Researcher: The surface the binder covers belongs to a phosphatase from Alteromonadales and is made of short helical stretches and loops, with exposed aromatic side chains among charged ones.

The target sequence is MKPLFALSLALFAASSFANIDRTALPELPNVYVYGPHLVSAGLPKSDDYAALKSAGVDVVINVIPHHSKWDKENGFVPDPASARSSGLTHYTVPFESAEPVATMEHFIAVMDRMSQTEQDVLVHCAVNWRASGLVYLYHAIKTGKADKTELKPWGDLEQAFAEAPNLKHFFDVVEAHYGLAPAL

The starting design, a 68-residue minibinder, is QKLSKEELERRYERAKKRFRKATNEYFEYRREARKNGTSDEEETERLRNEFFKALRESRRAHARYEAQ

Here is the predicted structure of the unmutated complex.
């Protein structure tokens, strides 16, 4: 009698389907891997999307706003057409620093859908500050407990918030709204 | 001492150039390290720190220029 082999097969099937193979990921700016189903990073190059699909990514969530002057001037222009041509689903959930709660509510709705449909997800912005910040806040909201190691893409967070006060404001407003401990 | 808009623009343009350079150098180093299966921890940390420094400087210079 080997009932453990049947359970092991179910576990392998669950763990092997739609997993992101982190060793097959293209070199993405400032990447952070949360587990087999979620990665955040800076902006992929247009020719990275085929490799992302091959590595097991199903969905790309871009958080760069369409009208972001800073992103455009620094060359961070999303290419959803190339992502779709490579077989990826592409969403834009624009990071609007002037509307932190509305931005967070939109991000939560999309991330909940990804979890409910068991999609393997890349969340990205230009350099993985906004993307990793949203994922950090999302996990803190869902679990009630913040994991500050997920902010590693920010480097020295105190210095980063000092130099990007609109982003600090975003954290402050979302944390207050959801009753979360401050990241700093 | 208040800088003119033209001076703020020059500083922002220099910060953008440095940021693009630091991003490319860090990314190229990481790509080569993955391809070769080798990584120098000190060089990785140096390039990562330069990337973060240039990123912060670009955002600060942008904010000052846009505040005009």
């Amino acid at each position: 009698m080997k009932p453990l082999f049947a359970l092991s097969l179910a576990l392998f099937a669950a763990s092997s389907f739609a997993n992101i193979d982190r060793t097959a990921l293209p070199e993405l700016p400032n990447v952070y891997v949360y587990g087999p189903h979620l990665v955040s990073a800076g902006l992929p190059k247009s020719d990275d999307y085929a490799a992302l699909k091959s590595a097991g990514v199903d969905v790309v969530i871009n958080v760069i706003p369409h009208h972001s002057k800073w992103d455009k001037e620094n060359g961070f222009v999303p290419d959803p057409a190339s992502a779709r041509s490579s077989g990826l689903t592409h969403y834009t959930v624009p990071f609007e620093s002037a509307e932190p709660v509305a931005t967070m509510e939109h991000f939560i709705a999309v991330m909940d859908r990804m979890s409910q449909t068991e999609q393997d997800v890349l969340v990205h912005c230009a350099v993985n500050w906004r993307a990793s910040g949203l994922v950090y806040l999302y996990h803190a909201i869902k679990t009630g407990k913040a994991d500050k190691t997920e902010l590693k893409p920010w480097g020295d967070l105190e210095q980063a918030f000092a130099e990007a006060p609109n982003l600090k404001h975003f954290f402050d407003v979302v944390e207050a709204h959801y009753g979360l401990a401050p990241a700093l | 001492q208040k800088l003119s808009k033209e001076e703020l623009e020059r500083r922002y343009e220099r910060a953008k150039k440095r940021f693009r350079k630091a991003t490319n150098e860090y990314f190229e180093y990481r790509r080569e390290a993955r391809k070769n299966g080798t990584s120098d921890e000190e060089e990785t940390e140096r390039l990562r720190n330069e990337f973060f420094k240039a990123l912060r400087e670009s955002r600060r210079a942008h904010a000052r220029y846009e505040a005009q």

Modeller: Two binder helices lie across that surface. All structures and binding effects here are computed, so experiments might show something different. Each design is compared with the reference, the best design so far.

Researcher: What does p.Lys16Tyr + p.Arg59Gly do? In the binder, Lys16 rests on target Asn74, and Arg59 lies against target Trp70, near the like charge of target Arg130.

Modeller: Predicted binding is reduced, with no reliable pose to inspect. Glycine removes the side chain covering Trp70 and tends to loosen a helix, but the bulky tyrosine could also be responsible.

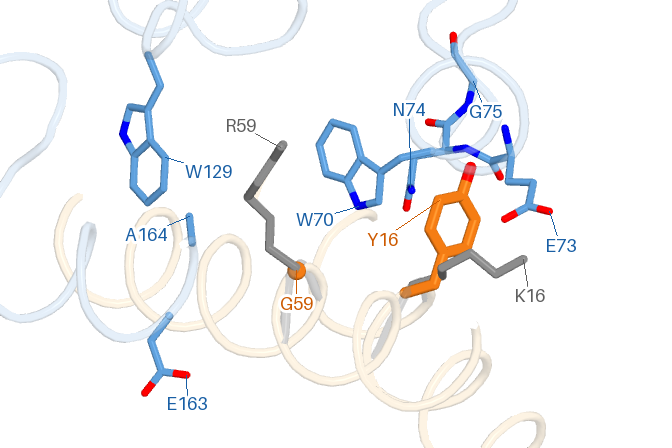
p.Lys16Tyr + p.Arg59Gly is overlaid on the earlier pose near target Trp70, Asn74 and Trp129, with old side chains gray, new ones orange and target residues blue. Throughout, dashed lines are the polar contacts of just the one model drawn; a bond that most other predictions lack is treated as absent in the text.

Researcher: What about p.Glu28Trp + p.Phe52Glu? Binder Glu28 only grazes target Lys45, while Phe52 sits against target Asn30, Pro153 and Gly155.

Modeller: The modelled interaction gets weaker, and the binder's placement is uncertain. A carboxylate is probably a poor substitute for a ring lying on proline and glycine, though the tryptophan's effect cannot be separated.

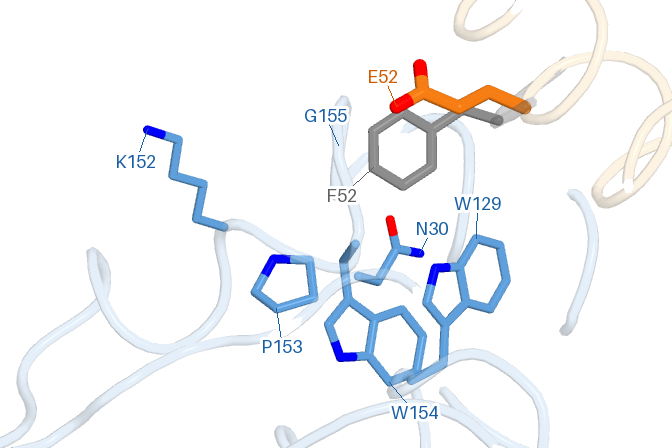
p.Phe52Glu is shown with target Asn30, Pro153, Trp154 and Gly155.

Researcher: And p.Phe19Arg + p.Arg56Ala? Binder Phe19 nestles among target Trp70, Phe76 and Val127. Arg56 runs along target Trp129, Gln159, Ala160 and Glu163, hydrogen bonding to Gln159.

Modeller: This pair reduces predicted binding and yields no dependable pose. One replacement puts charge into a hydrophobic cluster, and the other strips away a long contacting side chain. Either could explain the loss.

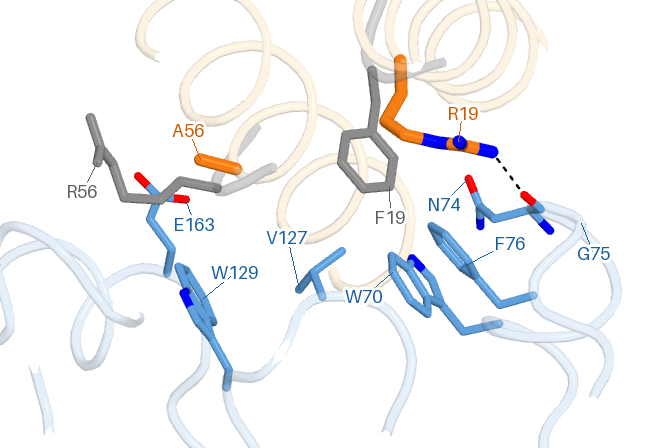
p.Phe19Arg + p.Arg56Ala is shown with target Trp70, Phe76, Val127 and Trp129.

Researcher: Suppose both binder arginines, the one along target Trp129 and the one on target Trp70, become hydrophobic: p.Arg56Phe + p.Arg59Ile.

Modeller: Predicted binding is essentially unchanged, so the starting design remains the reference. Phe56 keeps the same neighbours without the hydrogen bond, and Ile59 touches both tryptophans. Binder Ser58 gains a hydrogen bond to target Asn74, while binder Arg60 stops packing against target Glu163. Gains and losses may cancel.

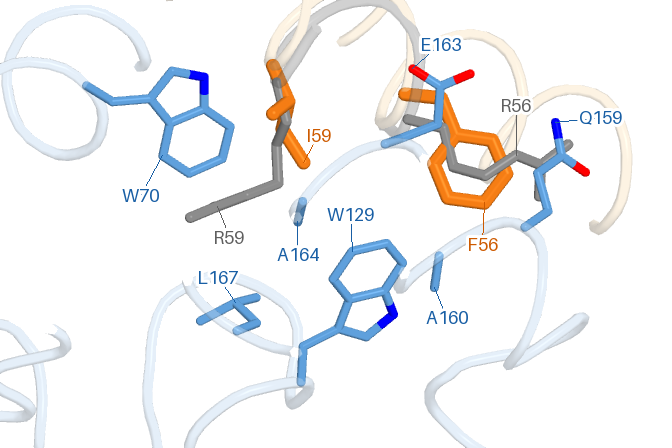
p.Arg56Phe + p.Arg59Ile is shown with target Trp70, Trp129, Gln159 and Glu163.

Researcher: How does p.Arg31Trp + p.Leu55Ala fare? Binder Arg31 leans on target Glu27, and Leu55 fits against target Trp70, Val127 and Trp129.

Modeller: The modelled interaction weakens, and no pose is trustworthy. Alanine may leave a gap in that hydrophobic patch, while tryptophan gives up a positive charge beside Glu27.

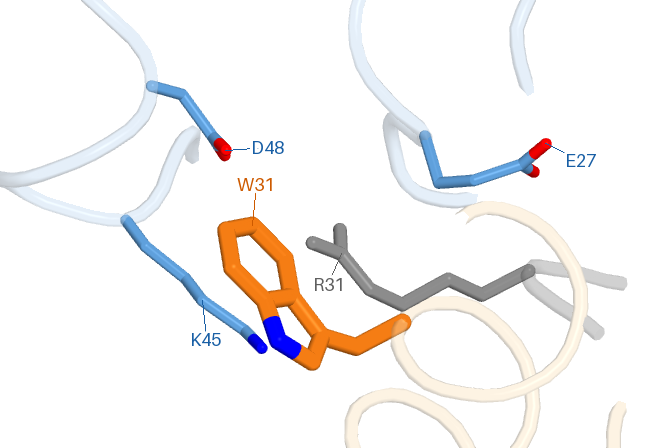
p.Arg31Trp is shown with target Glu27, Lys45 and Asp48.

Researcher: Consider p.Phe27Leu + p.Arg34Lys. Binder Phe27 covers target Pro29. Arg34 hydrogen bonds to the backbone of target Thr23 and Leu25 and forms a salt bridge with target Glu27.

Modeller: Predicted binding is improved, and both replacements enter the reference. Leu27 touches target Glu27 as well as Pro29. Lys34 loses the salt bridge but keeps the backbone hydrogen bonds. Leucine may fit this loop more closely than a rigid ring, although neither replacement can be credited alone.

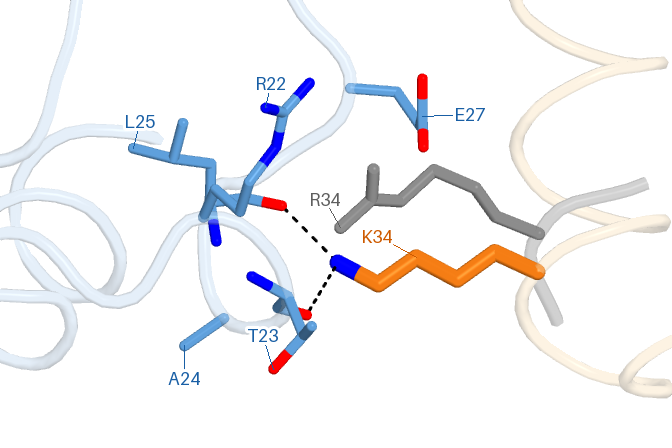
p.Arg34Lys is shown with target Thr23, Leu25 and Glu27.

Researcher: What follows from p.Arg31Gln + p.Leu55Gln? Binder Arg31 lies on target Glu27, near the positive target Lys45, and Leu55 still meets target Trp70, Val127 and Trp129.

Modeller: The modelled interaction gets much weaker, without a credible pose. Glutamine is close to leucine in size, but burying its amide among nonpolar groups probably costs hydrogen bonds to water. Losing Arg31 may contribute too.

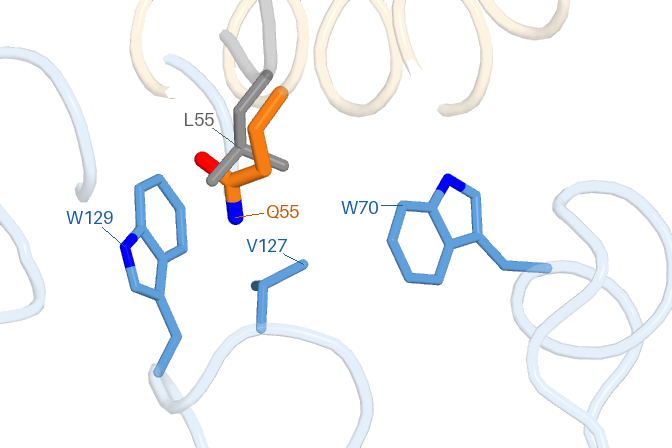
p.Leu55Gln is shown with target Trp70, Val127 and Trp129.

Researcher: And p.Phe52Leu + p.Leu55Lys? Binder Phe52 now rests on target Pro153, Trp154 and Gly155, with Leu55 in the same hydrophobic patch.

Modeller: Predicted binding is sharply reduced, and the pose is unresolved. Burying lysine's charge is a likely cause, so this says little about whether leucine alone could serve at 52.

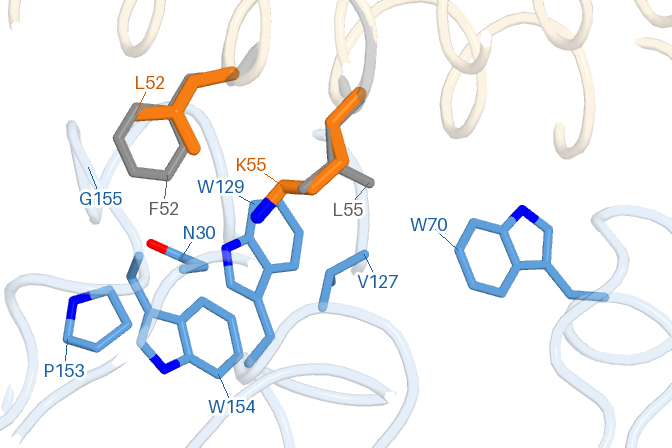
p.Phe52Leu + p.Leu55Lys is overlaid on the earlier pose near target Val127, Trp129, Pro153 and Trp154.

Researcher: What about p.Arg30Thr by itself? Binder Arg30 lies against target Glu27 and makes a salt bridge with it.

Modeller: That reduces predicted binding and leaves the placement in doubt. Threonine is short, neutral and less suited to a helix, so it probably cannot replace either the reach or the charge.

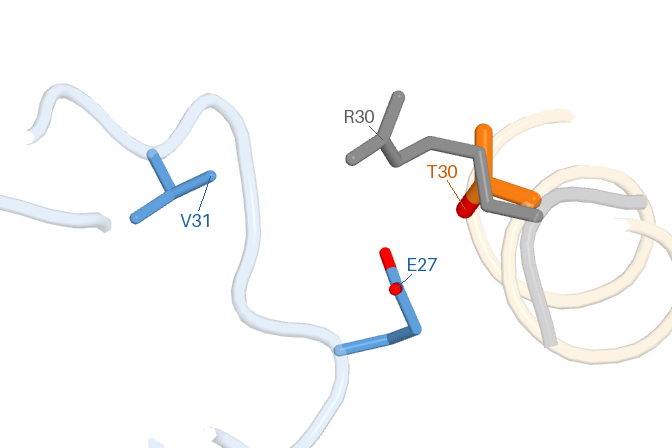
p.Arg30Thr is shown with target Glu27 and Val31.

Researcher: Take p.Arg56Phe alone. In the reference, binder Arg56 touches target Trp129, Gln159 and Glu163, with a hydrogen bond to Gln159.

Modeller: The modelled interaction gets much stronger, and Phe56 is carried forward. The ring contacts target Trp129, Gln159 and Ala160, while binder Leu55 loses touch with target Trp70. Covering this nonpolar surface seems worth more than the hydrogen bond. The contacts do not settle why the earlier pairing with Ile59, on a different reference, brought no gain.

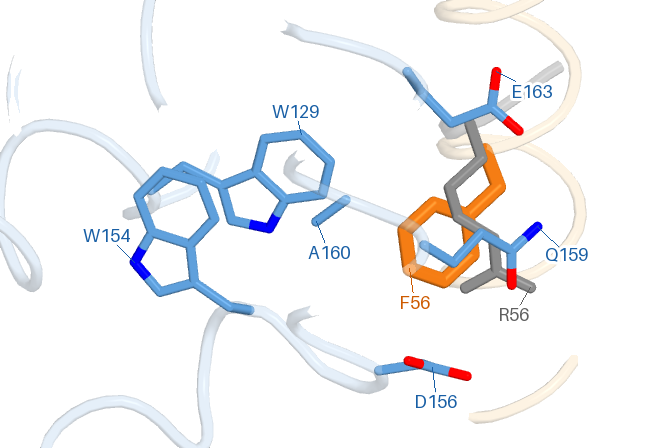
p.Arg56Phe is shown with target Trp129, Gln159, Ala160 and Glu163.

Researcher: What happens with p.Glu41Pro + p.Arg59Ile? Binder Glu41, in the second helix, has no lasting target contact, and Arg59 now leans on target Trp129.

Modeller: Predicted binding improves, and both are kept. Ile59 touches target Trp129 and Glu163, plausibly extending the hydrophobic face beside Phe56. Pro41 stays clear of the target. It might help shape the start of its helix, so the credit cannot be divided.

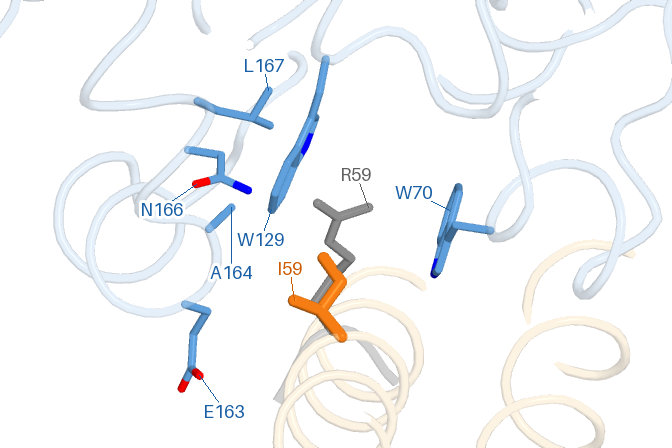
p.Arg59Ile is shown with target Trp70, Trp129 and Glu163.

Researcher: How about p.Leu27Asn + p.Phe52Arg? Binder Leu27 spans target Glu27, Leu28 and Pro29, and Phe52 covers target Pro153, Trp154 and Gly155.

Modeller: Here the modelled interaction is far weaker. Asn27 retains only Pro29, and Arg52 merely brushes Pro153 and Gly155. Contacts shift elsewhere too: binder Arg31 gains a salt bridge with target Asp48, while binder Tyr12 loses its hydrogen bond to target Asn74. The polar replacements probably cover both loops less well.

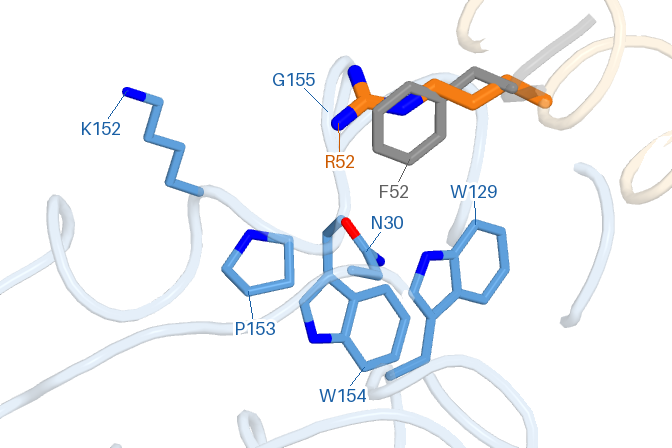
p.Phe52Arg is shown with target Pro153, Trp154 and Gly155.

Researcher: Consider p.Arg20Lys + p.Ser58Asn. Binder Arg20 has no persistent partner on the target, and Ser58 only just reaches target Asn74.

Modeller: Predicted binding is improved, and both join the reference. Asn58 hydrogen bonds to target Trp70 and Asn74, suggesting that the longer amide reaches partners serine mostly misses. Lys20 still makes no regular contact, though an indirect contribution is possible.

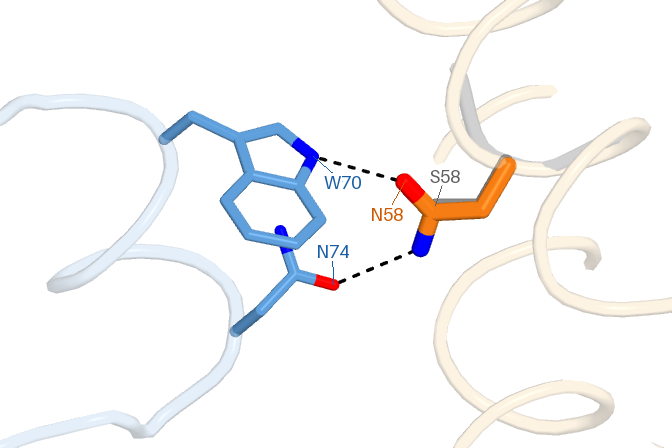
p.Ser58Asn is shown with target Trp70 and Asn74.

Researcher: What does p.Phe51Tyr + p.His62Phe do? Binder Phe51 sits against target Asn30 and Val127, and His62 against target Trp70.

Modeller: It leaves predicted binding about the same, and the reference stands. Tyr51 keeps Asn30 but loses Val127, while Phe62 stays on Trp70. Both positions appear to tolerate another ring, unless opposing effects cancel.

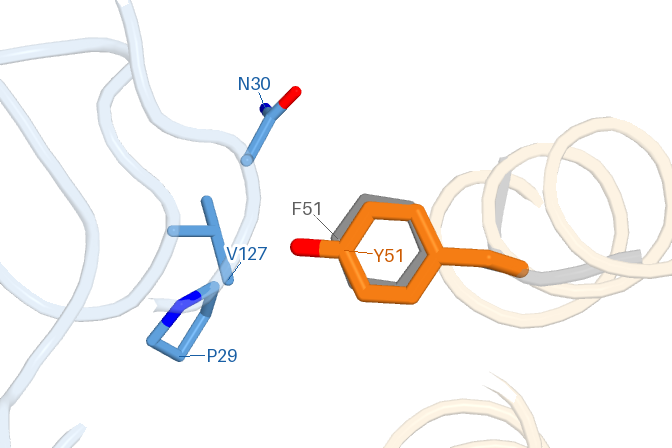
p.Phe51Tyr is shown with target Pro29, Asn30 and Val127.

Researcher: And p.Arg30Lys + p.His62Phe? Binder Arg30 has its salt bridge to target Glu27, and His62 again lies on target Trp70.

Modeller: The modelled interaction is about as strong as before, so neither is adopted. Lys30 preserves the packing and salt bridge, and Phe62 again meets Trp70. Taken with the threonine result, this suggests position 30 needs a long, positive side chain, with either one serving.

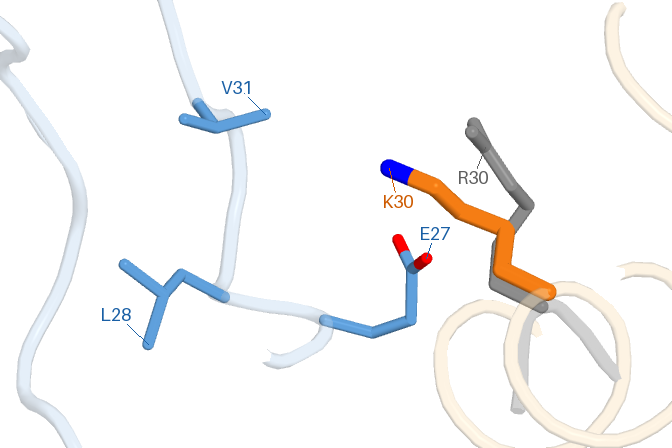
p.Arg30Lys is shown with target Glu27, Leu28 and Val31.

Researcher: What about p.Leu55Gln + p.Phe56Arg? Binder Leu55 contacts target Val127 and Trp129, and Phe56 contacts target Trp129, Gln159 and Ala160.

Modeller: Predicted binding is greatly reduced. Gln55 keeps leucine's neighbours, and Arg56 regains the hydrogen bond to Gln159 but leaves Ala160. Binder Lys16 also loses a hydrogen bond to the backbone of target Glu73. Most contacts survive, so the likely problem is their chemistry: polar groups now cover Trp129. That fits the earlier gain from Phe56, though glutamine may add to the loss.

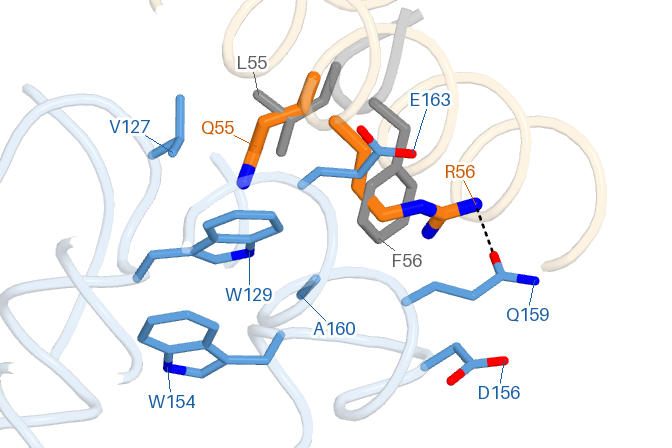
p.Leu55Gln + p.Phe56Arg is shown with target Val127, Trp129, Gln159 and Ala160.

Researcher: Which design comes out best overall?

Modeller: The one carrying p.Arg20Lys + p.Phe27Leu + p.Arg34Lys + p.Glu41Pro + p.Arg56Phe + p.Ser58Asn + p.Arg59Ile. Its predicted binding is greatly improved over the start, and its interface is modelled with confidence.

Its sequence is QKLSKEELERRYERAKKRFKKATNEYLEYRREAKKNGTSDPEETERLRNEFFKALFENIRAHARYEAQ

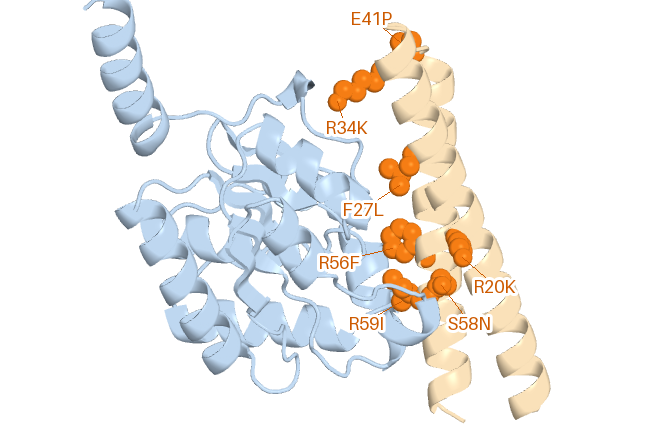
The final complex has the target in pale blue, the binder in pale orange and side chains that differ from the start as orange spheres.

Researcher: So what does this target want from a binder?

Modeller: The predictions favor a hydrophobic centre. Binder Leu55, Phe56 and Ile59 cover target Trp129, with the clearest evidence for phenylalanine at 56. Binder Phe19 meets target Trp70, Phe76 and Val127, while Phe52 covers target Pro153 through Gly155. Rings also suit binder positions 51 and 62.

Around that centre, they favor leucine at binder position 27 against target Pro29, and arginine or lysine at 30 for target Glu27. The best design also has Lys34 bonding to the backbone of target Thr23 and Leu25, and Asn58 bonding to target Trp70 and Asn74.

They argue against polar or charged side chains at binder positions 19, 27, 52, 55 and 56, and against very short ones at 30, 55, 56 and 59. Most of those warnings come from paired replacements, so they are firmer as a pattern than at any single position.